Tuning a nanobody against Vibrio FtsK

The target was the DNA translocase FtsK from Vibrio, possibly just one domain of it, and the binder was a nanobody. Residues are numbered sequentially along each chain, not by an antibody scheme.

Target: MPNNQESANNEQADSGENDELDSLFGEARAFVIETRRASVAALQRHFKIGYNRADRIMEQLEITGNVSTVGANGGREVLVAPQEAK

Starting nanobody: QVQLQESGGGLVQAGGSLRLSCAASGHTSSVNLMGWFRQAPGKEREFVGAIVLEADVTSYADSVKDRFTISRDNAKNTVYLEMNNLKPEDTAVYYCAAGRLSRAKVSNPKAYSYWGQGTQVTVSS

Co-folded model of the target and the binder:
Amino acid sequence: MPNNQESANNEQADSGENDELDSLFGEARAFVIETRRASVAALQRHFKIGYNRADRIMEQLEITGNVSTVGANGGREVLVAPQEAK
Amino acid sequence: QVQLQESGGGLVQAGGSLRLSCAASGHTSSVNLMGWFRQAPGKEREFVGAIVLEADVTSYADSVKDRFTISRDNAKNTVYLEMNNLKPEDTAVYYCAAGRLSRAKVSNPKAYSYWGQGTQVTVSS
Repeated sequence: MPNNQESANNEQADSGENDELDSLFGEARAFVIETRRASVAALQRHFKIGYNRADRIMEQLEITGNVSTVGANGGREVLVAPQEAK
Repeated sequence: QVQLQESGGGLVQAGGSLRLSCAASGHTSSVNLMGWFRQAPGKEREFVGAIVLEADVTSYADSVKDRFTISRDNAKNTVYLEMNNLKPEDTAVYYCAAGRLSRAKVSNPKAYSYWGQGTQVTVSS
């Protein structure tokens, strides 16, 4: 859901909004779909990025329907079959 | 302000194909997300699929995966919904929608600020 209130502060000035995909999003999506590993840690290790950036990318993968929300066991499922990754 | 105009709806036999178009005009730089929704009589509006325009990342409802494809013509600000292997249960008014990415899922109608008027698709057996 769009949030007008959230966009009024310094977080927006420093690109704190989720209104654009991270520049690594495409590669992260391909990685997650190919490896079936939908964890922030896997993104951090593979792309050599910090937790906050990896977490943002994971949130974007969720909102765009590529991974599930966090389940009861703390894990996420990959919702796209490898042939759909094109 | 963004205006959306759907076209391409019609009557088609089961198993057939149809391509819908959604032309966007106005302040189109204000949106980076386009979606398709549908509503059959007596049912709630249902998510069909979406595309994030900059990255061409698509997402689809499970009921249409492998049969429907979203694409775009960047030069014409037009998004397409290619529907293959159509079934009677695909009969609905199809709506194009546009918005900006947010924390809302792209399957959520609240992610979208602009809506077209809809185009009827009827699939006969």

All structures and outcomes here were computed by modelling the interface, and none was measured.

The starting design sat across two stretches of the target. At the target's D19–L21 loop, nanobody N32 (CDR1) and R100 (CDR3) hydrogen-bonded to the D19 backbone, R100 also formed a salt bridge with D19, and L101 lay along the loop. In CDR2, V52 rested on target L21 and V57 on helical target F25.

At the target helix carrying E59, I63 and T64, nanobody R103 paired with E59, V106 lay against I63 and T64, and S59 hydrogen-bonded to the T64 backbone. Nanobody E54 and framework D66 sat near like charges, target E20 and E84 respectively.

Each variant was built on, and compared with, the best design so far, called the template.

Variant 1. A111G removed a methyl group from a CDR3 residue with no steady target contact. Predicted binding was essentially unchanged, and the template stayed. G111 made no lasting contact either, which probably explains the indifference, although L101 picked up packing against target I63.

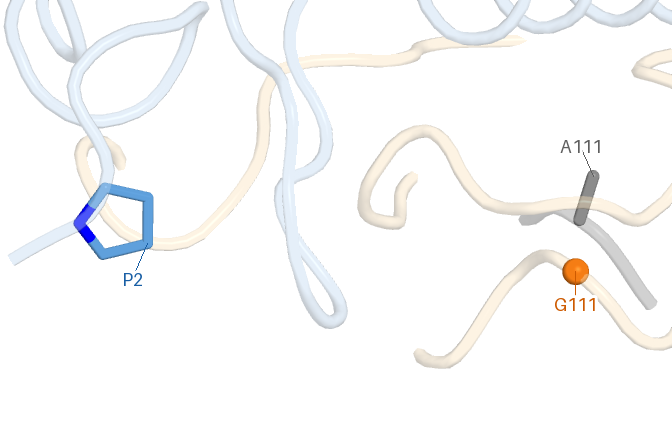
A111G near target P2, with the old side chain in gray, the new one in orange and target residues in blue. Only one of the repeated predictions is pictured each time, with dashes for its possible hydrogen bonds; the description keeps to bonds found in a majority of the models.

Variant 2. A55M lengthened a CDR2 residue that only grazed target L21. The modelled interface improved, and this variant became the template. M55 packed against target L21 and F25, suggesting that a long, flexible, nonpolar side chain could cover hydrophobic surface beyond alanine's reach.

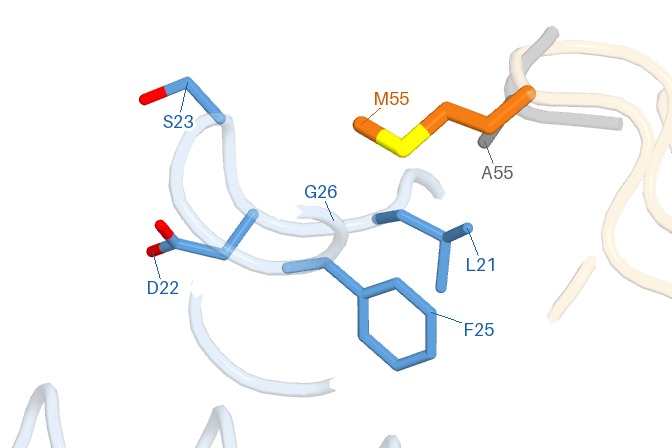
A55M with target L21, D22, F25 and G26.

Variant 3. L101V shortened the CDR3 leucine lying along target D19, E20 and L21. It was predicted to diminish binding greatly and was dropped. V101 merely brushed target N18, D19, L21 and I63. CDR2 was disturbed too: V52 lost its packing on target L21, E54 lost a hydrogen bond to that residue's backbone, and V57 traded target F25 for R29. Leucine's reach apparently helped seat the neighbouring loop as well.

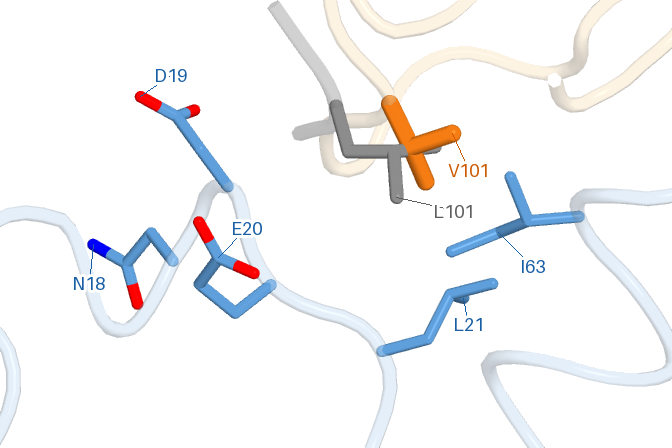
L101V with target N18 to L21 and I63.

Variant 4. E54R, L101V and A104Y came together. E54 had bonded to the target L21 backbone beside acidic E20, L101 had covered the target loop, and A104 in CDR3 had skimmed target I63. Expected affinity fell sharply, so none was kept. R54 formed a salt bridge with target E20, but V101 and Y104 made only glancing contacts. Valine had been costly alone and could account for the loss.

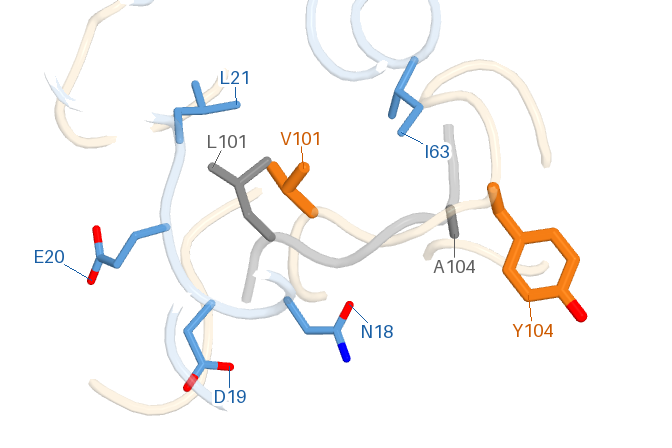
L101V and A104Y with target N18 to L21 and I63.

Variant 5. S59T added a methyl to the serine bonded to the target T64 backbone, while L101Y put an aromatic ring in place of the leucine on the target loop. The modelled interface deteriorated severely, and the template stood. No reliable binding arrangement emerged. Crowding at either site was plausible but could not be confirmed.

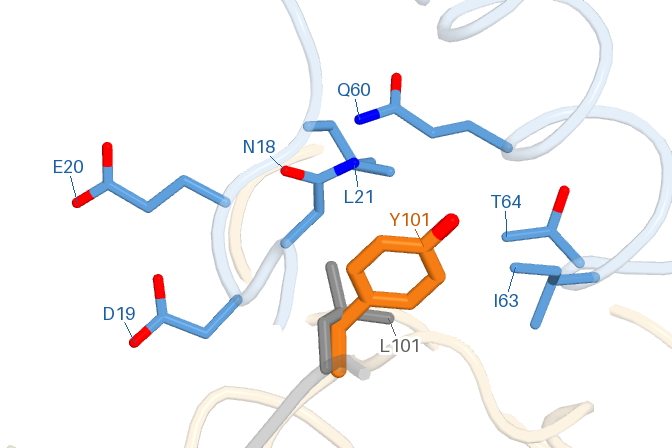
L101Y with target N18 to L21, Q60, I63 and T64.

Variant 6. S59H, L101Y and A104L enlarged the residues touching target T64, the D19–L21 loop and, faintly, I63. The combination was predicted to diminish binding steeply and was discarded. The nanobody again could not be placed with confidence. Tyrosine at 101 was a shared suspect, though both variants also replaced S59.

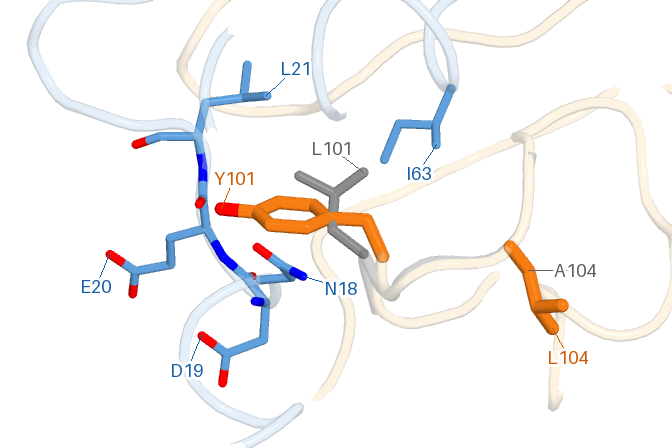
L101Y and A104L, overlaid on the template's pose, with target N18 to L21 and I63.

Variant 7. L101S put a small polar residue against the target loop, and K105F replaced a CDR3 lysine resting on target I63. A large reduction in affinity was expected, and neither was retained. With the pose uncertain, there were no new contacts to read. Serine probably gave up even more packing than valine had, leaving the effect of F105 unknown.

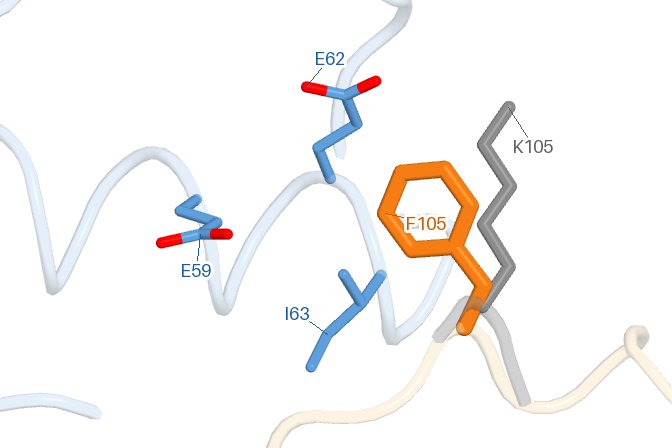
K105F, overlaid on the template's pose, with target E59, E62 and I63.

Variant 8. V57Q made the CDR2 contact with target F25 polar, and S102N altered a CDR3 serine that lightly touched target N18 and I63. This pair was predicted to diminish binding and was set aside. Q57 still packed on target F25, reached T64 and hydrogen-bonded to R29, while N102 only brushed I63. These contacts did not explain the decline, although partly burying an amide can cost more than a hydrogen bond repays.

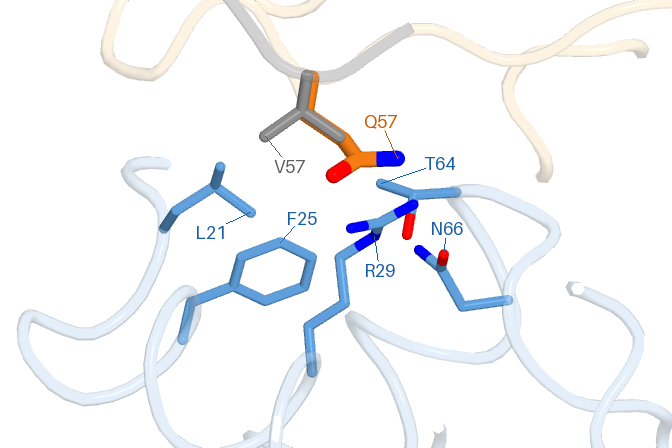
V57Q with target L21, F25, R29, T64 and N66.

Variant 9. V52Y, L101N and V106T changed nonpolar residues that packed on target L21, the D19–L21 loop, and I63 and T64, respectively. V106 also shared a backbone hydrogen bond with target I63. The modelled interface deteriorated drastically, leaving the template in place. No dependable pose was found, perhaps because polar groups were introduced at several packing sites at once.

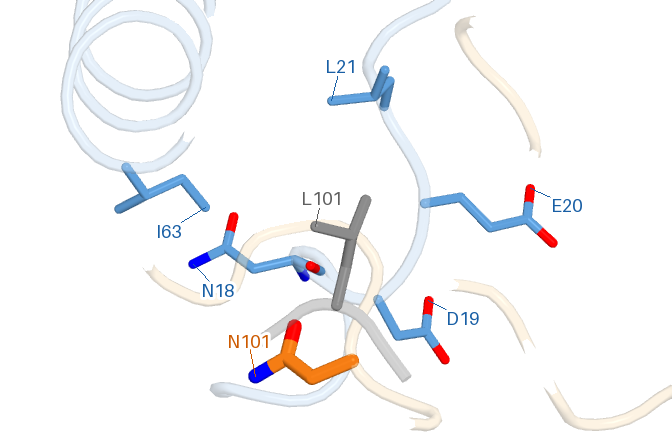
L101N, overlaid on the template's pose, with target N18 to L21 and I63.

Variant 10. S102N returned alongside R103N, which replaced the arginine that packed on target N18 and formed a salt bridge with target E59. Expected affinity dropped heavily, and the pair was rejected. The model gave no trustworthy placement. Because N102 had been compatible with a pose in variant 8, losing the arginine's charge and reach was the likelier cause.

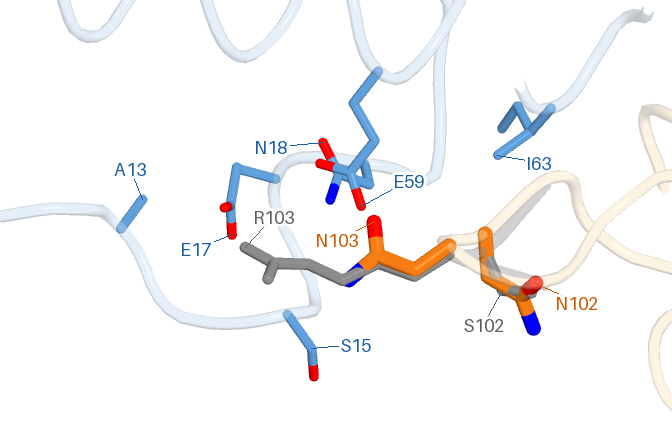
S102N and R103N, overlaid on the template's pose, with target E17, N18, E59 and I63.

Variant 11. E54Q neutralized the glutamate that sat near target E20 and bonded to the L21 backbone, while A104R lengthened the alanine skimming target I63. Together they were predicted to boost binding, and both entered the template. Q54 kept the hydrogen bond and packed on target E20 and L21, although M55 lost its packing on L21. R104 still made only faint contact with target I63. Relief of charge repulsion was a likely reason, but added positive charge near an acidic target may also have helped.

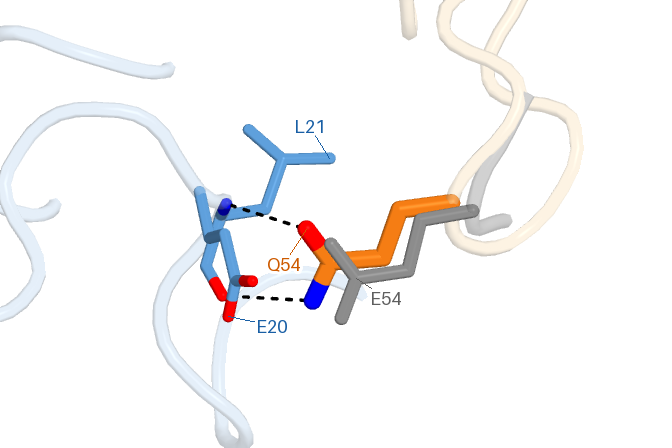
E54Q with target E20 and L21.

Variant 12. N32R replaced the CDR1 asparagine bonded to the target D19 backbone, and R103I removed the arginine paired with target E59. The modelled interface deteriorated badly, so the template was unchanged. No convincing pose remained. Isoleucine cannot form a salt bridge, which echoed variant 10, but R32 may have contributed.

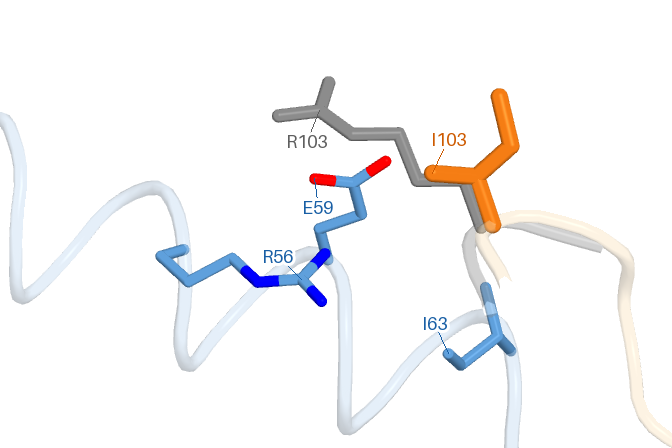
R103I, overlaid on the template's pose, with target R56, E59 and I63.

Variant 13. V31I in CDR1 and L53F in CDR2 changed residues without steady target contacts. V106I accompanied them, extending the valine that lay on target I63 and T64 and bonded to the I63 backbone. The trio was expected to enhance affinity and was carried forward. I31 and F53 still had no lasting contacts. I106 kept the backbone bond and the packing on target T64, but neither it nor L101 now packed on I63. The contacts offered no clear explanation, and no single mutation could be credited.

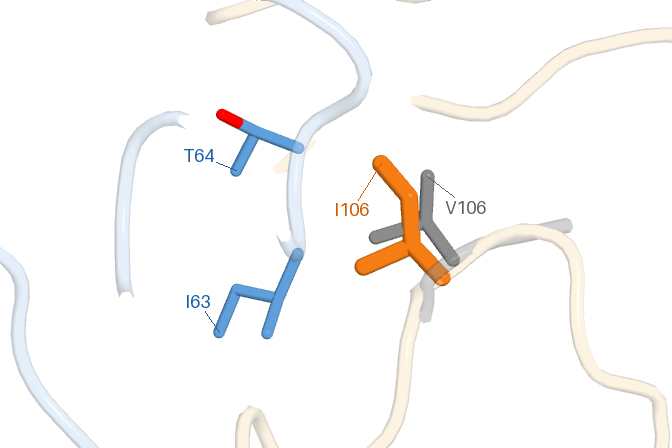
V106I with target I63 and T64.

Variant 14. L101Y, R103G and I106F altered the CDR3 residues holding the target loop, target N18 and E59, and target I63 and T64, respectively. Predicted binding diminished sharply, and all were dropped. The nanobody's position became uncertain. Adding bulky rings while removing the salt bridge could have unsettled much of CDR3.

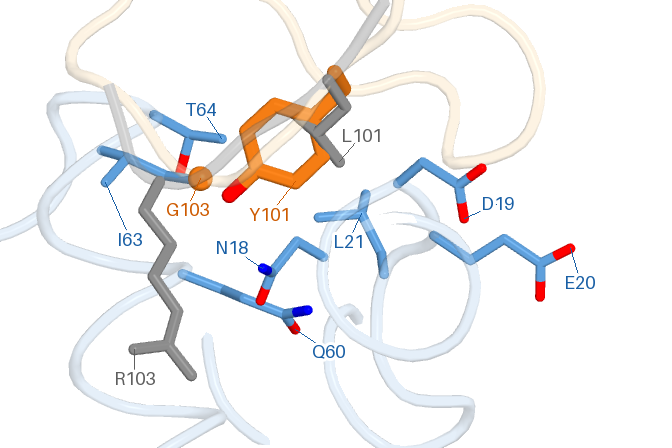
L101Y and R103G, overlaid on the template's pose, with target N18 to L21, Q60, I63 and T64.

Variant 15. S59R replaced the serine bonded to the target T64 backbone, and L101F enlarged the leucine on the target loop. They were expected to reduce affinity greatly and were not adopted. R59 packed on target G65 without the hydrogen bond. F101 kept the loop contacts and also reached target Q60, I63 and T64. Broader contact was not enough, perhaps because the bond was lost or the ring fitted poorly.

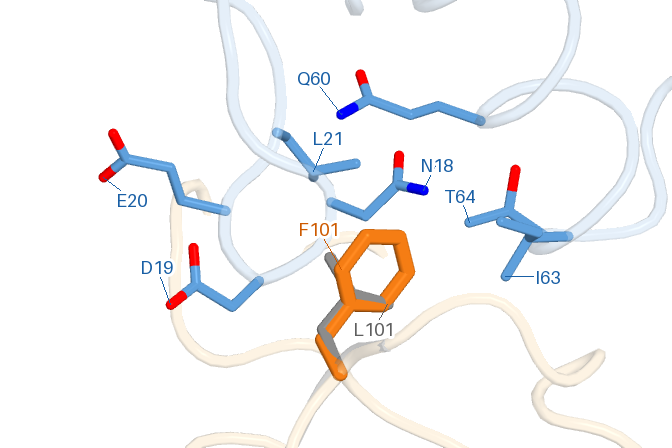
L101F with target N18 to L21, Q60, I63 and T64.

Variant 16. S59N and I106F changed the residues hydrogen-bonded to the backbone of target T64 and I63, respectively. A large deterioration of the modelled interface followed, and the template was retained. N59 bonded to the target I63 backbone instead and, along with V57, packed on T64. F106 packed on target I63 and T64 but lost its backbone bond. The larger side chains may have disturbed the hydrogen bonding at this end of the helix.

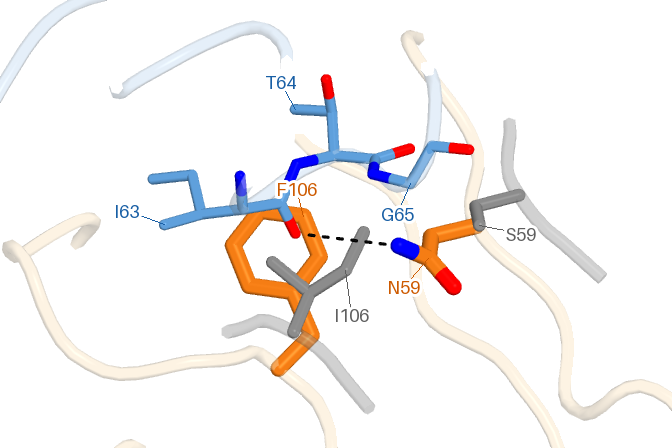
S59N and I106F with target I63, T64 and G65.

The best design was variant 13, carrying V31I, L53F, E54Q, A55M, A104R and V106I. Its interface was confidently modelled, and it was predicted to bind far better than the starting nanobody.

Final nanobody: QVQLQESGGGLVQAGGSLRLSCAASGHTSSINLMGWFRQAPGKEREFVGAIVFQMDVTSYADSVKDRFTISRDNAKNTVYLEMNNLKPEDTAVYYCAAGRLSRRKISNPKAYSYWGQGTQVTVSS

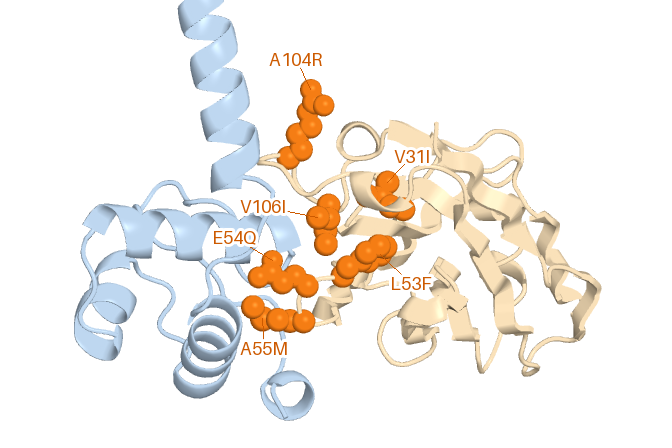
The final complex, with the target in pale blue, the nanobody in pale orange and side chains that differ from the start as orange spheres.

The predictions favored nonpolar cover for target L21 and F25, supplied by nanobody V52, V57 and especially the longer M55. Along the target's D19–L21 loop they favored leucine at 101: valine alone was very costly, and every variant with a polar or aromatic replacement also fared much worse.

Around the target's acidic residues, the favored design kept R100 for D19 and R103 for E59, with N32 bonded to the D19 backbone. It placed neutral Q54 beside target E20, a change tested only together with R104. At target I63 and T64, it used a small hydrogen-bonding serine at 59 and a branched aliphatic residue at 106 with its backbone bond intact.

The models argued against replacing L101 and, less directly because other mutations came along, against removing R103, enlarging S59 or putting an aromatic ring at 106. Extra contacts alone were no guarantee of better predicted binding.